An arginine on a helical face of the target, an OsmC family protein from Bacillota, is the landmark of this site: both the framework and CDR3 of the starting nanobody gather around it. Every structure and binding effect described here is computed, and none has been measured.

The target sequence is: MITVTGTRENYIAEMTADRGTLNATHCDIPVEQGGDNAYMRPGETLLSALGACMNITARKYLNRDGLDYESVTVKAEMARENGVTKIRTKLEIHGALSQADKDRIIAEVASCPVCEILSGPIELGKLD

The starting nanobody sequence is: QVQLQESGGGLVQAGGSLRLSCAASGTGYSISRMGWYRQAPGKEREFVAAILRRGKTNYADSVKGRFTISRDNAKNTVYLQMNSLKPEDTAVYYCAVDAVDLRDWLMDDYWGQGTQVTVSS

Here is the predicted structure of the unmutated complex.
Amino acid sequence: MITVTGTRENYIAEMTADRGTLNATHCDIPVEQGGDNAYMRPGETLLSALGACMNITARKYLNRDGLDYESVTVKAEMARENGVTKIRTKLEIHGALSQADKDRIIAEVASCPVCEILSGPIELGKLD
Amino acid sequence: QVQLQESGGGLVQAGGSLRLSCAASGTGYSISRMGWYRQAPGKEREFVAAILRRGKTNYADSVKGRFTISRDNAKNTVYLQMNSLKPEDTAVYYCAVDAVDLRDWLMDDYWGQGTQVTVSS
């Protein structure tokens, strides 16, 4: 479960997970909207969850297949087009491995859990 | 846990065919990428083929055009149709699946025990 807490003092939101490890991170909004611009915005955090899932999945696949790499980067952006929200990503694998291996890993990353969640129907409800 | 049930290995003459099957099961898991790897004696395990949930496939160059991977999502079962088999295809073939734990939405891989494929000249 994730708990997100804020107070009346600002618009900073503190996010904590209850998985036996206290991992706190934060969101904020721009100064022109009354925030402090101290952290990423909620929309950027959504894209970061996707990018992180793709990055971790790619590295798991690279390691499983014994492919030697230096780093993986994922860029993500979101736009509204004709009433549809579109999310676009670019995954790059840096290292001495072949382009054919990079292309295979990039294609398979679509199996990442967040990729599949965002590609399917979503129902929002209340937590009891 | 995810459990894998492999079948379909055996001995076949060069030019012959075999079909491997692997059924995945596990309460509280969703099966995503499914695939096959192989390991010949004295060699490292190598990628053979994979199929994504929506049907996109990938093949190692050494098997392209001879092997066909497919899946039945209702049964969470992956198949490897191996045609025009060569002695160099002799290996233990491993089913490997990616499964998402629906409690924490993390993905991990699960491996079968392997099935021997032997191609004689």
């Amino acid at each position: 479960m994730i708990t997100v807490t804020g107070t009346r003092e600002n618009y900073i939101a503190e996010m904590t997970a209850d998985r036996g490890t206290l991992n706190a991170t934060h969101c904020d909004i721009p100064v022109e909207q009354g925030g402090d611009n101290a952290y990423m915005r909620p929309g950027e955090t959504l894209l970061s969850a996707l990018g992180a899932c793709m990055n971790i999945t790619a590295r798991k696949y690279l390691n499983r297949d014994g492919l030697d790499y230096e780093s993986v980067t994922v860029k993500a952006e979101m736009a509204r087009e004709n009433g549809v929200t579109k999310i676009r990503t670019k995954l790059e694998i840096h290292g001495a491995l072949s382009q054919a291996d990079k292309d295979r890993i990039i294609a398979e990353v679509a199996s990442c859990p967040v990729c599949e969640i965002l590609s399917g129907p979503i129902e929002l409800g209340k937590l009891d | 846990q995810v459990q894998l049930q492999e079948s379909g290995g055996g001995l076949v003459q060069a030019g012959g065919s075999l079909r491997l099957s692997c059924a995945a099961s596990g309460t509280g898991y969703s099966i995503s990428r499914m695939g096959w790897y192989r390991q010949a004696p004295g060699k490292e395990r190598e990628f053979v083929a994979a199929i994504l949930r929506r049907g996109k496939t990938n093949y190692a160059d050494s098997v392209k055009g001879r092997f066909t991977i497919s899946r039945d999502n209702a049964k969470n079962t992956v198949y490897l149709q191996m045609n025009s088999l060569k002695p160099e295809d002799t290996a233990v073939y491993y089913c490997a699946v990616d499964a998402v734990d629906l409690r924490d939405w993390l993905m991990d891989d699960y491996w079968g025990q392997g099935t021997q494929v032997t191609v004689s000249s």

Numbering runs sequentially along each chain and follows no antibody scheme. The landmark is target R64, met by binder Y37, D98, D109 and W111. Nearby, binder R33, L52 and N58 surround target E108.

With S32L+R53Y installed, the nanobody is predicted to be an inferior binder to the starting design. Binder S32 in CDR1 only grazes target S111 and E116, whereas R53 in CDR2 forms a salt bridge with E116. Tyrosine cannot supply that charge, and leucine may crowd the site, but the mutant has no reliable bound structure to confirm either idea.

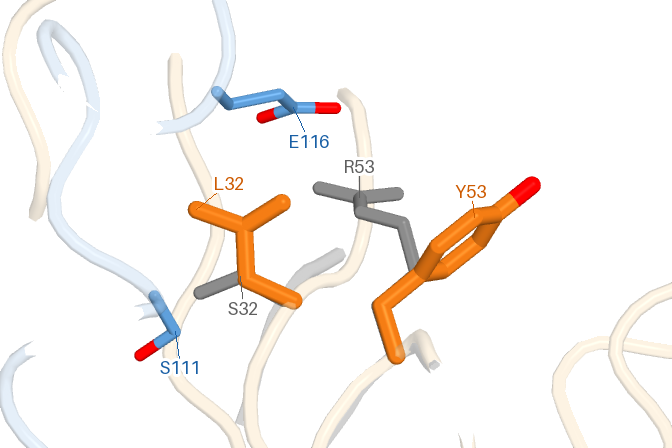
S32L+R53Y near target S111 and E116, with old side chains in gray, new ones in orange and target residues in blue. Each close-up shows one of several predicted models, with close polar atoms joined by dashes; the description keeps to bonds found in a majority of the models.

The binder is changed by S32G+V100L, and the predicted consequence is impaired binding. Binder V100 in CDR3 rests against target P113. A longer leucine might fit that ring less well, and glycine at 32 might loosen CDR1. The mutant's placement is uncertain, and the two effects cannot be separated.

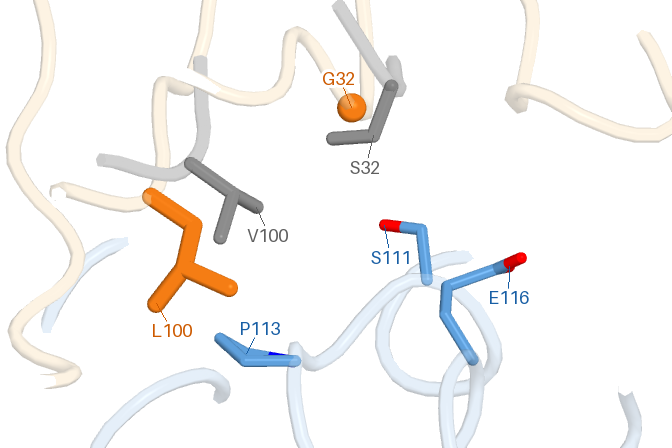
S32G+V100L, with target S111, P113 and E116.

Binding after L52K+K56Y is computed to be far worse than that of the best design so far, still the starting one. In CDR2, L52 lies against target E108, and K56 just brushes target A107. Lysine beside glutamate sounds attractive, but burying a charge can cost more than pairing repays. With no dependable model of this complex, that remains a guess.

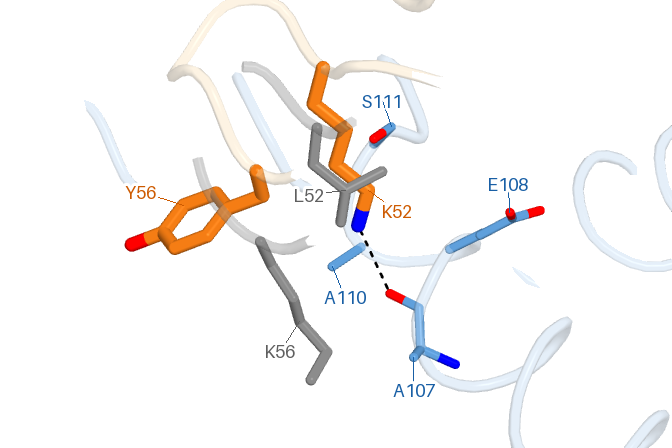
L52K+K56Y, with target A107, E108, A110 and S111.

In the N58W mutant, predicted recognition of the target is poorer than in the best design so far. Binder N58 in CDR2 leans on target R104 and hydrogen-bonds to E108. The bulky indole may disrupt that bond or fit badly among its present neighbours, although where it settles is unresolved.

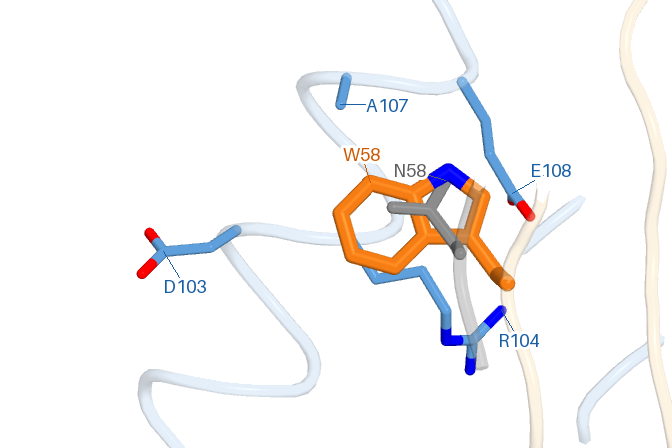
N58W, with target D103, R104, A107 and E108.

For R33Y, the computed result is a loss of binding relative to the best design so far. Binder R33 in CDR1 has mixed surroundings: it touches target Y61 and forms a salt bridge with E108, yet lies near the positive charges of target R64 and R104. Tyrosine removes attraction and repulsion together. No convincing placement emerges, so the contacts cannot say why this exchange loses.

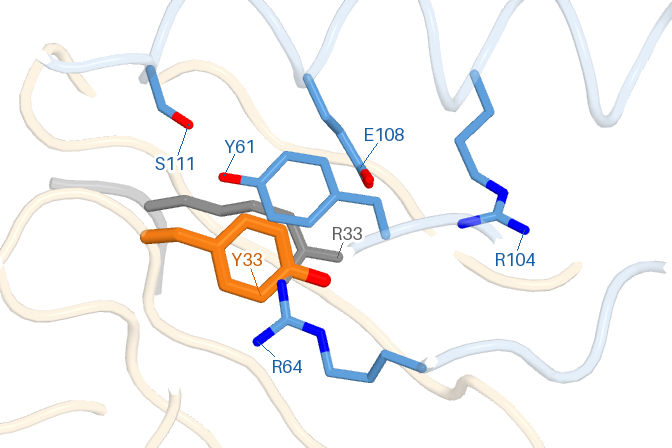
R33Y, with target Y61, R64, R104, E108 and S111.

In the presence of A50V+R53G, modelled binding appears greatly diminished. Binder A50 in CDR2 scarcely reaches target E108, and valine adds bulk there. Glycine at 53 removes the salt bridge to target E116 and frees the backbone. Either could be responsible, and the bound arrangement is too uncertain to tell.

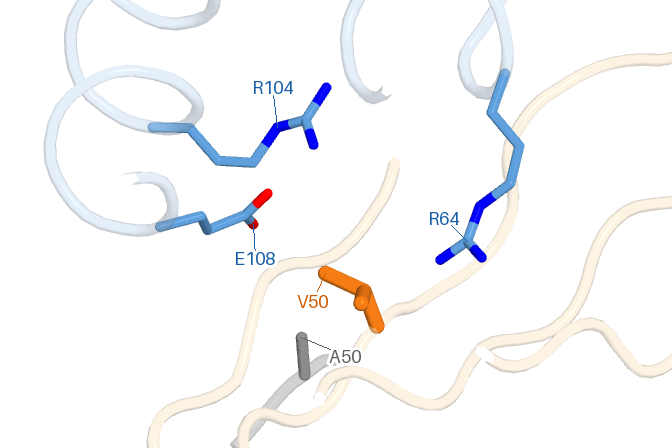
A50V, with target R64, R104 and E108.

With R103Q+D109K installed, the nanobody is expected to be a far inferior binder. Both positions are in CDR3, where R103 has no lasting target contact and D109 lies against target R64. Placing a lysine beside that arginine suggests repulsion, though there is no trustworthy structure to show it and R103Q may contribute.

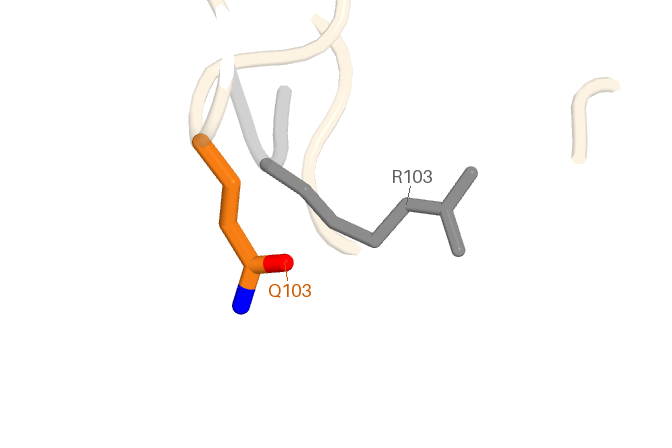
R103Q, with no target residue near enough to be drawn.

The binder is changed by R33T+L52H, and severe impairment of binding is predicted. Both original side chains press on target E108. Threonine cannot keep the salt bridge, and histidine puts a polar ring in place of an aliphatic contact. Disturbing both may leave E108 poorly held, but the mutant cannot be positioned with confidence.

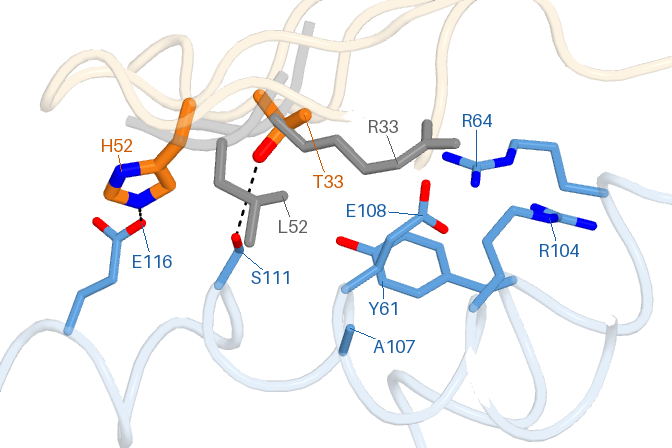
R33T+L52H, with target residues including Y61, A107, E108 and S111.

Predicted binding after L52V+D98G is far worse than that of the best design so far. Valine shortens the side chain that meets target E108. Glycine strips CDR3 of D98, which sits against target Y61, hydrogen-bonds to it and forms a salt bridge with R64. Lost contact at either spot is a plausible cause, with no settled complex to check. The starting design still stands.

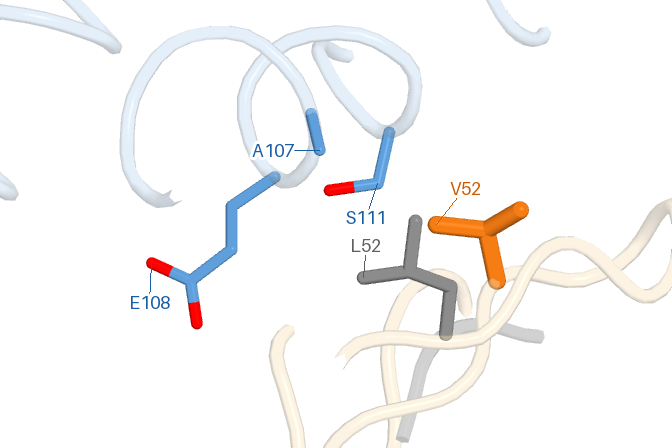
L52V, with target A107, E108 and S111.

In the R33N+N58W mutant, recognition of the target is predicted to improve, making this the best design so far. Binder N33 trades arginine's salt bridge for hydrogen bonds to target S111 and the backbone of E108, and brings no positive charge near target R64 and R104. Binder W58 gives up the hydrogen bond to E108 and spreads across target D103, R104 and A107. Elsewhere, binder L52 gains contact with A107, while D98 now sits near the like charge of E108.

Recall that N58W alone loses ground. Its outcome depends on position 33, perhaps because the shorter asparagine lets the binder settle where the indole fits. R33N is untested alone, so the credit goes to the pair, and both mutations carry forward.

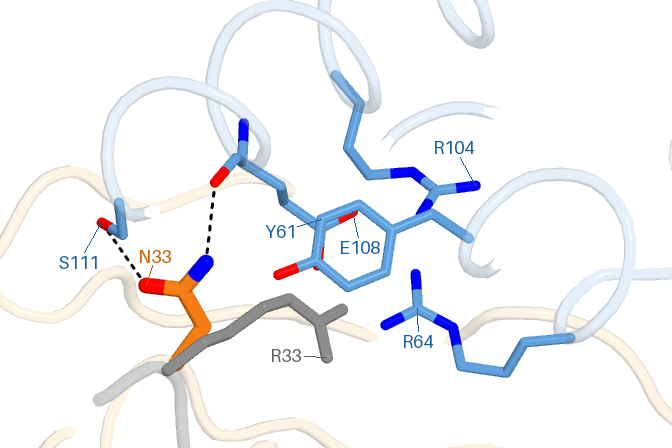
R33N, with target Y61, R64, R104, E108 and S111.

For N33S, the computed result is a large loss of binding relative to the best design so far. Serine can also form hydrogen bonds, but its short hydroxyl side chain probably cannot span target S111 and the E108 backbone as the amide does. Although the mutant yields no credible complex, this single mutation shows that being small and polar is not enough here.

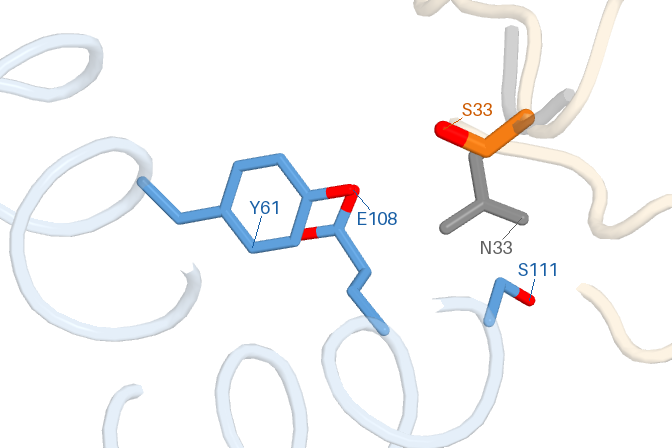
N33S, with target Y61, E108 and S111.

In the presence of R53Y+W105R, predicted binding is sharply diminished. In the best design so far, binder R53 only skims target S111, while W105 in CDR3 lies on target I117. A charged arginine is a poor match for isoleucine, so lost hydrophobic contact is a reasonable suspect. The new side chains cannot be located reliably, and R53Y may share the blame.

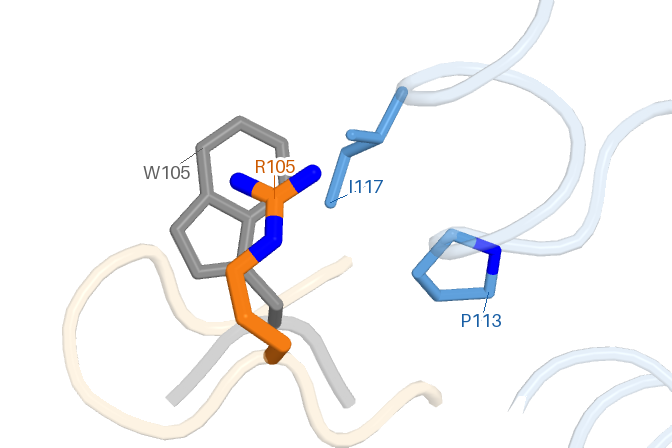
W105R, with target P113 and I117.

With D104T+D109Y installed, the nanobody is predicted to be a superior binder, and both CDR3 mutations are kept. Binder D104 makes only glancing contact with target R19, and T104 has no steady partner. Binder D109 by now hardly reaches target R64, whereas Y109 lies against both K60 and R64. An aromatic ring suits the long carbon stems and positive tips of lysine and arginine. That makes Y109 the likelier contributor, although neither mutation is isolated.

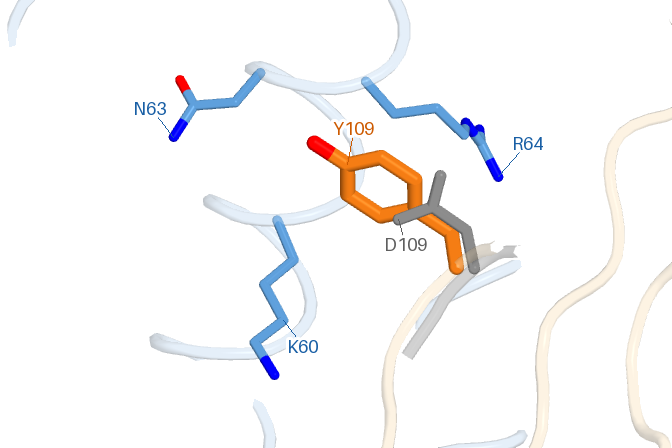
D109Y, with target K60, N63 and R64.

The binder is changed by L52M+D98G, and what follows is a predicted impairment of binding. Binder M52 covers target A107 and E108 just as leucine does. Binder G98, however, loses the salt bridge to target R64 and the hydrogen bond to Y61, and retains only a faint touch on that ring. The contacts point to position 98, but methionine may have its own cost. Neither mutation is kept.

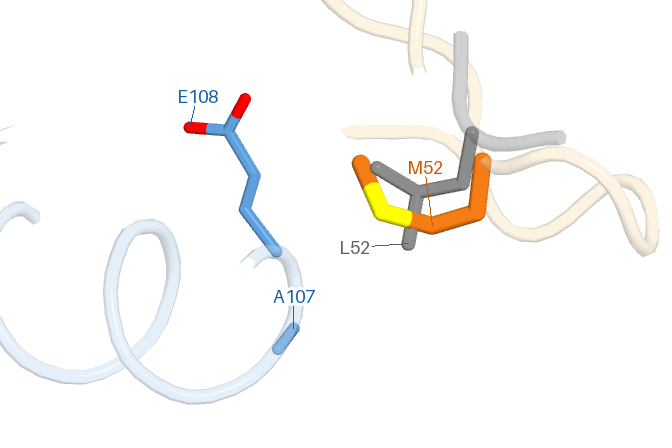
L52M, with target A107 and E108.

Binding after D98S is computed to be better than that of the best design so far, and the mutation is kept. Serine preserves the hydrogen bond and close contact with target Y61. It gives up the salt bridge to target R64, but also removes a negative charge from beside target E108. Meanwhile binder S32 gains a hydrogen bond to target S111, and R53 settles against the same residue. Read alongside the glycine mutants, this suggests that holding Y61 matters more at position 98 than carrying a charge.

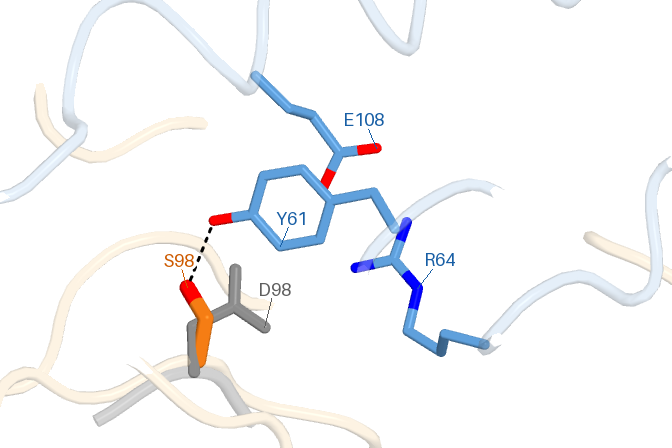
D98S, with target Y61, R64 and E108.

The best design overall is R33N+N58W+D98S+D104T+D109Y. It is predicted to bind far better than the starting nanobody, with moderate confidence in the modelled interface.

Its sequence is: QVQLQESGGGLVQAGGSLRLSCAASGTGYSISNMGWYRQAPGKEREFVAAILRRGKTWYADSVKGRFTISRDNAKNTVYLQMNSLKPEDTAVYYCAVSAVDLRTWLMDYYWGQGTQVTVSS

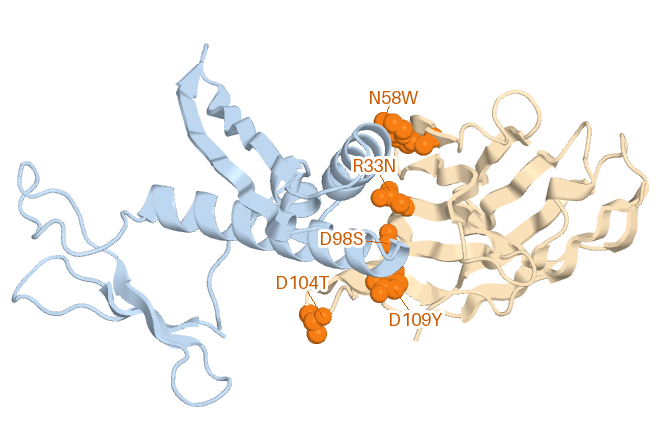
The whole final complex, with the target in pale blue, the binder in pale orange and side chains that differ from the start as orange spheres.

Against this target, the predictions favor neutral hydrogen-bonding groups where positive and negative charges crowd together: asparagine at binder position 33 for target S111 and the E108 backbone, and serine at 98 for target Y61. They favor aromatic rings against the target's long basic side chains, with tyrosine at 109 on K60 and R64, and tryptophan at 58 on R104 when N33 accompanies it.

The favored design also retains hydrophobic contacts from binder L52 to target A107 and E108, V100 to P113, W105 to I117, and M107 to T57, K60, Y61 and P113. Binder R53 pairs with target E116, and binder S32 bonds to target S111. Framework Y37, F47 and W111 cover target R64, D65 and R104, though these, like binder M107, are never varied.

The predictions disfavor serine or tyrosine at binder position 33, and W58 while R33 remains. On the weaker evidence of paired mutations, they also argue against glycine at 98, positive charge at 105 or 109, and replacing S32, L52, R53 or V100.